User: The target is a Sel1 repeat family protein: MKSATHATSLFTAIPLSLLLLAGCSSTTQQEEQLNNPDWVMEKVEEAYKKKEYERAFHLLFPVAVAGDARAQYTLGYLYHHGFGVEKDDQQAMQWIQRAAAQGHAKAIKALKNR

The starting antibody Fv, numbered sequentially along each chain, is: VH: QVQLQQPGAELVQPGTSVRLSCKASGYSFTSYKMHWVKQRPGQGLEWIGEIFPLDGETNYNEKFKTKATLTVDKSSSTAYMQLSSLTSEDSAVYYCTRGSVFYDAFDYWGQGTLVTVSA VL: DIQMTQSPASLSASVGETVTITCRASGNIYNLLAWYQQKQGKSPQLLVYNAKELADGVPSRFSGSESGTQYSLKINSLQPEDFGSYYCQHMFDNPYTFGSGTKLELK

A model of the two together, with the target as the first chain:
Amino acid sequence: MKSATHATSLFTAIPLSLLLLAGCSSTTQQEEQLNNPDWVMEKVEEAYKKKEYERAFHLLFPVAVAGDARAQYTLGYLYHHGFGVEKDDQQAMQWIQRAAAQGHAKAIKALKNR
Amino acid sequence: QVQLQQPGAELVQPGTSVRLSCKASGYSFTSYKMHWVKQRPGQGLEWIGEIFPLDGETNYNEKFKTKATLTVDKSSSTAYMQLSSLTSEDSAVYYCTRGSVFYDAFDYWGQGTLVTVSA
Amino acid sequence: DIQMTQSPASLSASVGETVTITCRASGNIYNLLAWYQQKQGKSPQLLVYNAKELADGVPSRFSGSESGTQYSLKINSLQPEDFGSYYCQHMFDNPYTFGSGTKLELK
Repeated sequence: MKSATHATSLFTAIPLSLLLLAGCSSTTQQEEQLNNPDWVMEKVEEAYKKKEYERAFHLLFPVAVAGDARAQYTLGYLYHHGFGVEKDDQQAMQWIQRAAAQGHAKAIKALKNR
Repeated sequence: QVQLQQPGAELVQPGTSVRLSCKASGYSFTSYKMHWVKQRPGQGLEWIGEIFPLDGETNYNEKFKTKATLTVDKSSSTAYMQLSSLTSEDSAVYYCTRGSVFYDAFDYWGQGTLVTVSA
Repeated sequence: DIQMTQSPASLSASVGETVTITCRASGNIYNLLAWYQQKQGKSPQLLVYNAKELADGVPSRFSGSESGTQYSLKINSLQPEDFGSYYCQHMFDNPYTFGSGTKLELK
């Protein structure tokens, strides 16, 4: 049960009461991730290069939910290709549309070429 | 370290086909798109198309859609481009190049294969 | 198709000078613009992506900028290894068109 990778060094300004996870520690880690989207995106790229796609997905999801357009586009990419999550083009499209609504260039490109 | 290995040259006859190879190493071949680029002396660079080795999905420049066919062999980490119905206009250097995932650019390039279509 | 109009076609400069190369896109490319360096007889190498981000290992004397559909590559304090050809490329819409290139020569 311990292969979970911790994104423990992220900074956060928004408390997400993600209760569940591992109590207070998990909430603090997610708040740190939300405050440091650039750092999270670096860790996502590192995970992707190592084929650790489930870890990439789990790093991305909270940041995408918080509204980061790069994370939203990348999450859509993972859903579309089935990296770290079951392939789901409907979810992919929903996340890409959110990123495009914020002006994310690759998301706009993806919608134009649909 | 990422490497894309291409043969240095191919001499071919007009009207025939040739298949160019691009052997990748040093990264996850199936996780990055492979692109192909043509360079004729004095005419600059032209994007031919791309293939995603994960599923073989292709996207072609319309100018090259009937000229080029992109394929991959995942077991050998090799991308291929077949050029058909060769003419002197096909004489050029052809590069394979890797597309990045987290930004839009070609971050690693093969050394290029010089194709010469003899009259 | 979106065209990239690159200028100048050639440019002579001395070591230590600062030069600027430009590309203008014929339509909106949302800053999906890359710059490549190609030395004689070699493959292109990535310098800049997303209009202004330096690729790993590229010296800080290179910088990219944008204004509308015009994009620029600036090279401060030229070094001997900077001479060669430079190309821009957009990555927004098929086909991913390159500029015609700029040959930077030692004066």

Expert: All structures and binding effects here are model predictions, not experimental measurements.

User: What happens with tryptophan in place of heavy Ser31 and tyrosine in place of light Phe92?

Expert: Predicted affinity decreases sharply. Ser31 hydrogen-bonds to target Tyr48 and Tyr53, while Phe92 rests against target Ile108, Lys109 and Lys112. The variant cannot be placed reliably, so crowding by tryptophan is only a guess. The starting design remains the template.

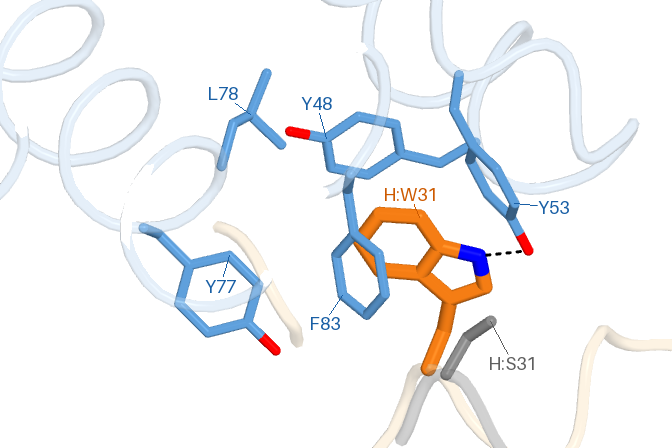
Tryptophan (orange) in place of heavy Ser31 (gray), with target Tyr48, Tyr53 and Phe83 (blue). In every panel, a dashed line is a polar contact in that particular model; the text goes by what most predictions agree on, which may be fewer bonds.

User: And proline in place of heavy Ser31, histidine in place of heavy Leu54 and aspartate in place of heavy Ser100?

Expert: This is computed to be favorable and becomes the template. Pro31 keeps the backbone hydrogen bond to target Tyr48 and trades the bond to target Tyr53 for packing against Lys51. His54 retains target Phe83 but loses His81. Where Ser100 had no lasting contact, Asp100 forms a salt bridge with target Lys49, which may outweigh repulsion from nearby Glu45. No mutation can be credited alone.

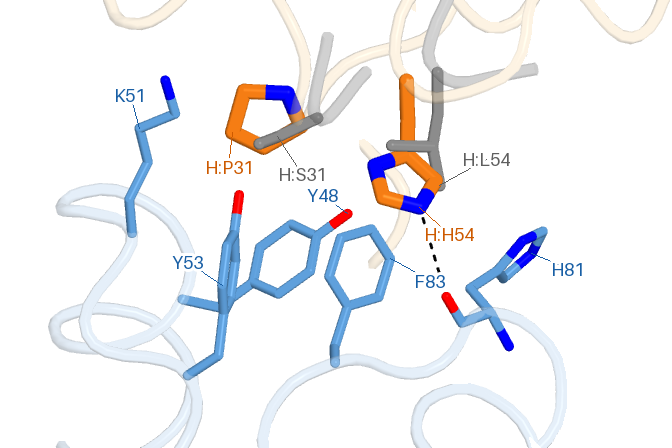
Proline and histidine in place of heavy Ser31 and Leu54, with target Tyr48, Lys51 and Phe83.

User: What about histidine in place of heavy Phe52, asparagine in place of heavy Asp100 and tryptophan in place of light Phe92?

Expert: This variant is far less likely to bind, by the model, and has no dependable structure. Asparagine lacks the charge that pairs with target Lys49, and histidine may poorly reproduce Phe52's packing against target His81 and Phe83.

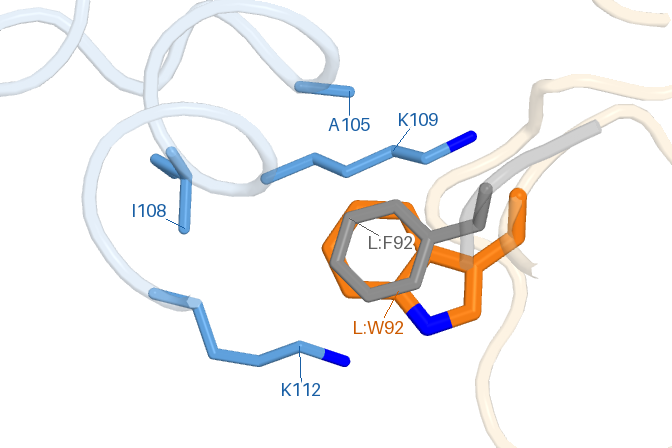
Tryptophan in place of light Phe92, with target Ile108, Lys109 and Lys112.

User: Glutamine in place of heavy Pro31, with leucine in place of light Met91?

Expert: The pair is expected to hurt. Leu91 preserves the backbone bond to target Lys109, and Gln31 hydrogen-bonds to target Tyr48 and Tyr53. However, heavy positions 28 and 31 both lose target Lys51, a possible cost.

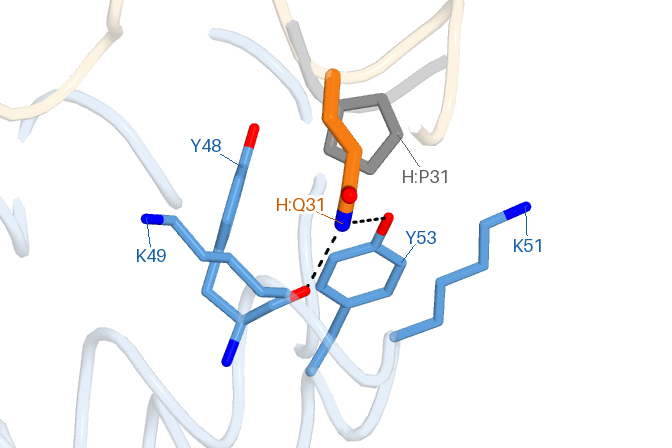
Glutamine in place of heavy Pro31, with target Tyr48, Lys51 and Tyr53.

User: How about serine in place of heavy Pro31 and isoleucine in place of light Tyr30?

Expert: They are predicted to impair binding severely. Ile30 still meets target Ala105 and Ile108, but light Phe92 loses the latter. Ser31 gives up target Lys51 and the backbone bond to Tyr48, suggesting that proline's rigidity helps position this loop.

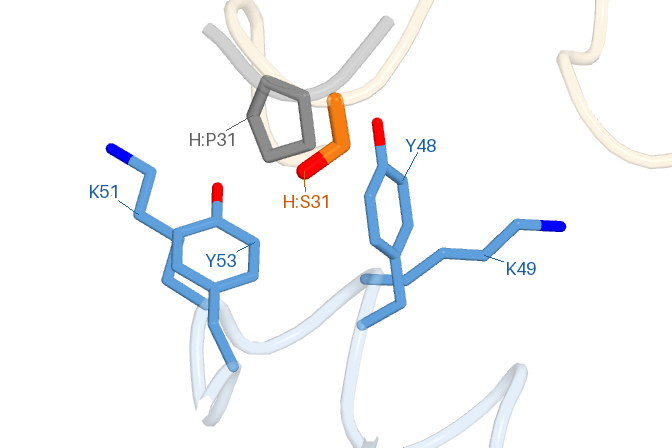
Serine in place of heavy Pro31, with target Tyr48 and Lys51.

User: Proline in place of heavy Glu57 and leucine in place of light Phe92?

Expert: Predicted affinity decreases. Glu57 only grazes target His81, so proline sacrifices little direct contact. Leu92 keeps target Lys109 and gains Ala105 but loses Ile108 and Lys112, perhaps lacking the ring's reach. Heavy Asp104 also loses its salt bridge with target Lys109.

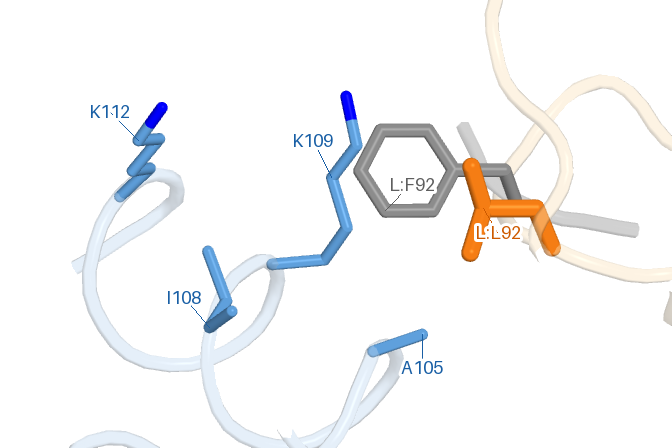
Leucine in place of light Phe92, with target Ala105, Ile108, Lys109 and Lys112.

User: What of phenylalanine in place of heavy Pro31 and tyrosine in place of heavy Phe102?

Expert: This is computed to be strongly unfavorable, with no trustworthy placement. Phe102 nestles against target Val44, Glu45 and Tyr48, where a hydroxyl may fit poorly, though bulk at heavy position 31 could equally be responsible.

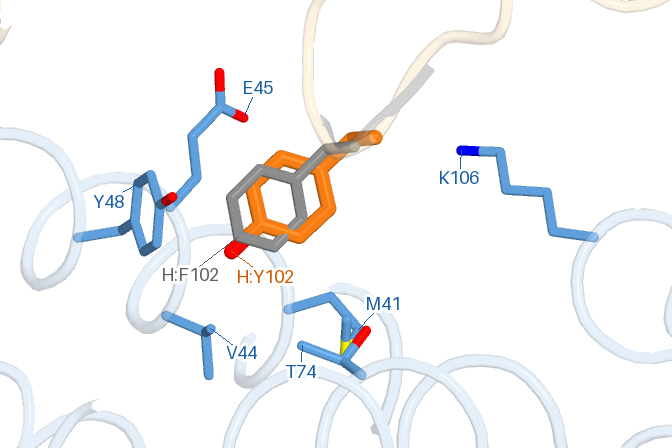
Tyrosine in place of heavy Phe102, with target Val44, Glu45 and Tyr48.

User: Glutamine in place of heavy Tyr32 and isoleucine in place of heavy Met34?

Expert: Predicted affinity increases, making this the template. Tyr32 packs against target Lys49, whereas Gln32 merely brushes it, and neither residue at heavy position 34 steadily touches the target. The contacts do not explain the gain.

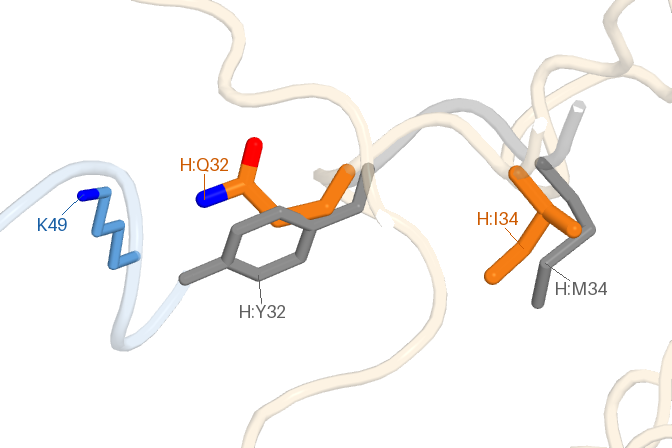
Glutamine and isoleucine in place of heavy Tyr32 and Met34, with target Lys49.

User: And histidine in place of heavy Gln32, tyrosine in place of heavy Asp55 and tryptophan in place of heavy Phe102?

Expert: These are expected to hurt greatly, leaving the complex's arrangement uncertain. Gln32 and Asp55 make only marginal contacts, while Phe102 lies against target Glu45, Tyr48 and Lys49. Tryptophan may be too large there.

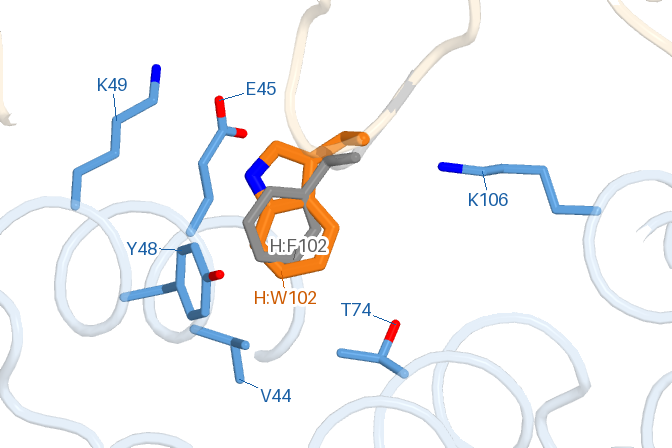
Tryptophan in place of heavy Phe102, with target Glu45, Tyr48 and Lys49.

User: Tyrosine in place of light Phe92, with asparagine in place of light Asp93?

Expert: The variant is less likely to bind, by the model. Tyr92 adds a backbone bond to target Lys109 but lets go of Ile108 and Lys112. Neutral Asn93 forfeits the salt bridge with target Lys112, so releasing that lysine plausibly contributes.

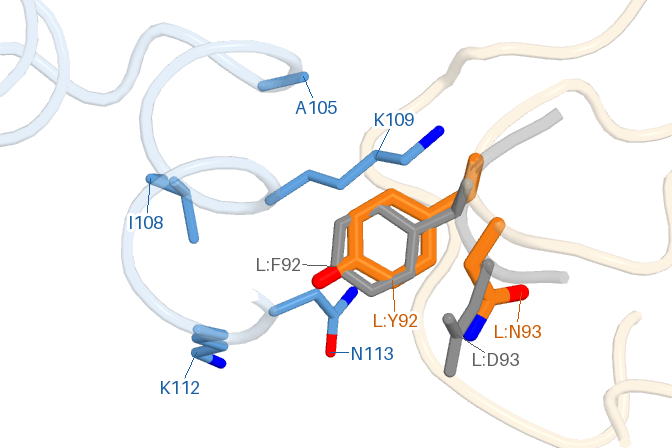
Tyrosine and asparagine in place of light Phe92 and Asp93, with target Lys109 and Lys112.

User: What about alanine in place of heavy Ser28 and serine in place of heavy Ala105?

Expert: The pair is predicted to improve binding and joins the template. Ala28 keeps target Lys51 but drops serine's bond to the Lys49 backbone. Heavy position 105 has no stable contact before or after, yet heavy Tyr103 gains a hydrogen bond to target Glu45, and heavy Phe102 a backbone bond to target Lys106. The benefit may come indirectly through loop shape.

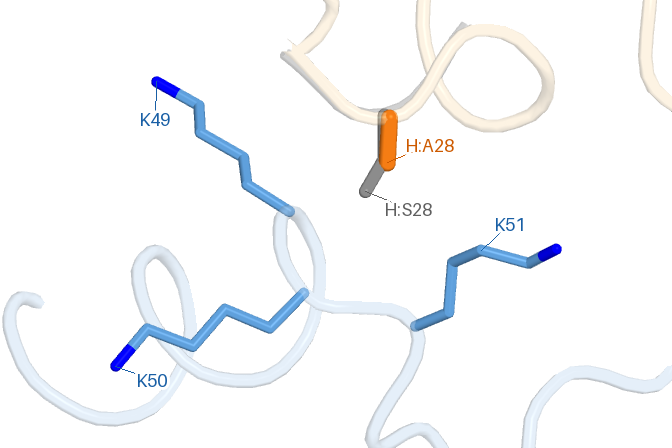
Alanine in place of heavy Ser28, with target Lys49 and Lys51.

User: Leucine in place of light Phe92 and phenylalanine in place of light Tyr96?

Expert: This is computed to be unfavorable. Leu92 again loses target Ile108 and Lys112, while Phe96, without the hydroxyl, no longer holds target Lys109. Thinner coverage of that helix is a likely cause.

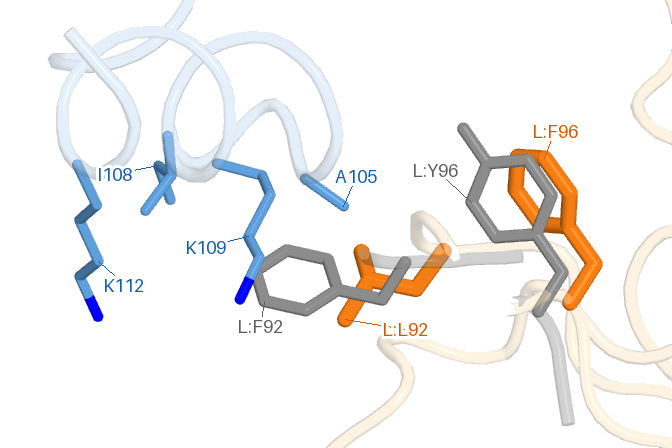
Leucine and phenylalanine in place of light Phe92 and Tyr96, with target Ile108, Lys109 and Lys112.

User: How do leucine in place of heavy Pro31 and phenylalanine in place of light Tyr30 fare?

Expert: Predicted affinity decreases steeply. Phe30 keeps tyrosine's packing, and Leu31 adds target Lys49 and Phe83. Losses elsewhere may matter more: heavy Ala28 leaves target Lys51, and heavy Asp104 loses its salt bridge with target Lys106.

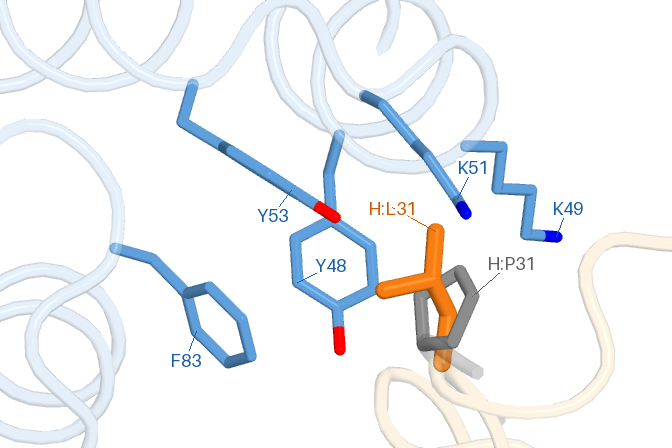
Leucine in place of heavy Pro31, with target Tyr48, Lys49 and Phe83.

User: Alanine in place of heavy Pro31, glutamate in place of heavy Asp55 and lysine in place of light Tyr30?

Expert: Together they are expected to hurt badly. The longer Glu55 gains a hydrogen bond to target His81, but Ala31 loses target Lys51 and Tyr53. Lys30 preserves tyrosine's contacts, though its positive charge may suit the lysine-rich target helix poorly.

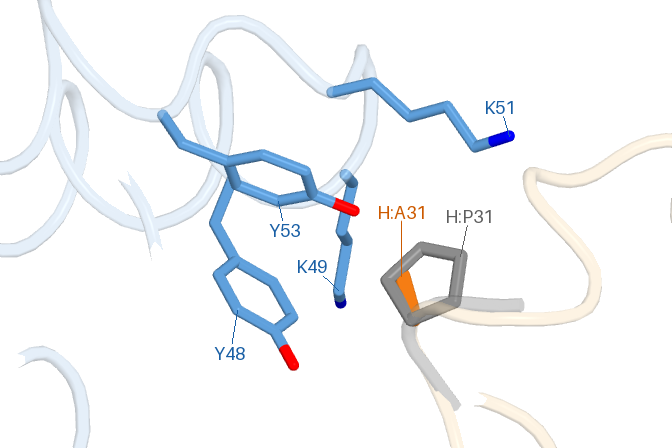
Alanine in place of heavy Pro31, with target Tyr48, Lys51 and Tyr53.

User: And glutamine in place of heavy Pro31 with asparagine in place of heavy Asp55?

Expert: This is predicted to impair binding greatly. Asn55, like aspartate, only skims target His81. Gln31 again adds hydrogen bonds to target Tyr48 and Tyr53, apparently too little to offset losing target Lys51 and the salt bridge between heavy Asp100 and target Lys49.

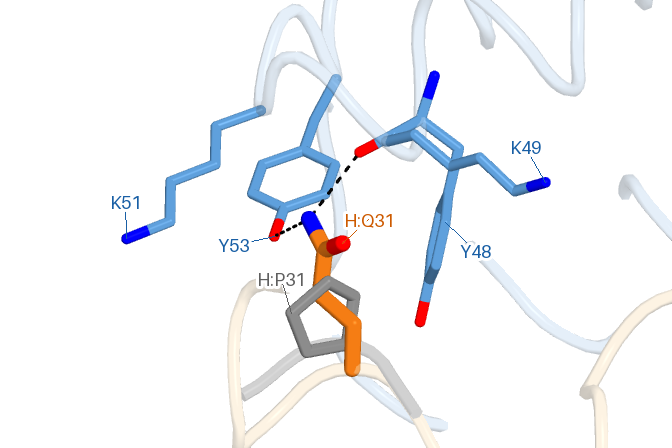
Glutamine in place of heavy Pro31, with target Tyr48, Lys49 and Tyr53.

User: Leucine in place of heavy His54 and lysine in place of light Tyr30?

Expert: The variant is much less likely to bind, by the model. His54 contacts target Phe83, and Tyr30 covers target Ala105 and Ile108, but the new contacts cannot be reliably modelled. Since the starting design accommodates Leu54, the lysine is the likelier culprit.

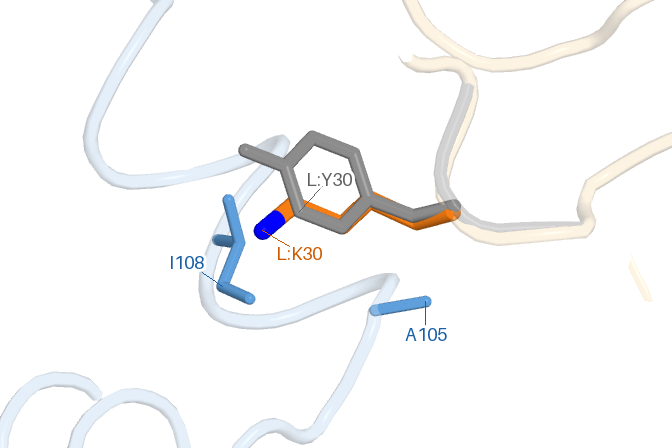
Lysine in place of light Tyr30, overlaid on the template's pose, with target Ala105 and Ile108.

User: Which design is best overall?

Expert: The template carrying heavy Ala28, Pro31, Gln32, Ile34, His54, Asp100 and Ser105, with the light chain unchanged. Its predicted affinity is far above the starting design's, and its sequence is: VH: QVQLQQPGAELVQPGTSVRLSCKASGYAFTPQKIHWVKQRPGQGLEWIGEIFPHDGETNYNEKFKTKATLTVDKSSSTAYMQLSSLTSEDSAVYYCTRGDVFYDSFDYWGQGTLVTVSA VL: DIQMTQSPASLSASVGETVTITCRASGNIYNLLAWYQQKQGKSPQLLVYNAKELADGVPSRFSGSESGTQYSLKINSLQPEDFGSYYCQHMFDNPYTFGSGTKLELK

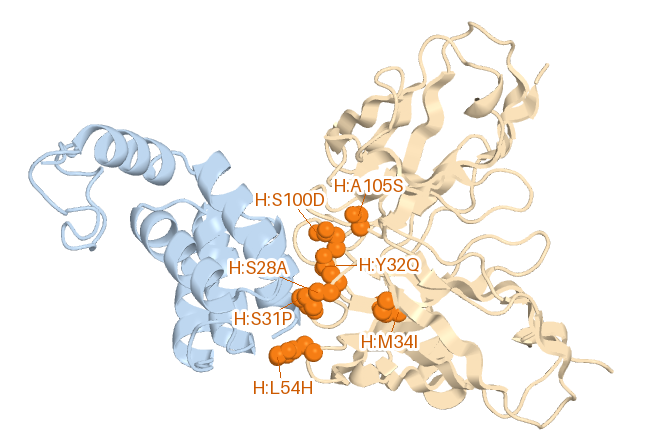
The final complex, target pale blue and binder pale orange, with mutated side chains as orange spheres.

User: What does this target want from a binder?

Expert: The predictions favor carboxylates facing its lysines: heavy Asp100 for target Lys49, heavy Asp104 for target Lys106 and Lys109, and light Asp93 for target Lys112.

They also favor compact, rigid heavy Pro31 and hydrophobic heavy Val101 and Phe102 around target Tyr48. Other rings complete the interface: heavy Phe52 and His54 on target Phe83, heavy Tyr103 bonding to target Glu45, and light Tyr30, Phe92 and Tyr96 along the target helix from Ala105 to Lys112.

They argue against replacing heavy Pro31, light Tyr30 or light Phe92, enlarging heavy Phe102, or neutralizing the salt bridges, even when new contacts appear in exchange. Because every variant combines mutations, each preference remains an inference.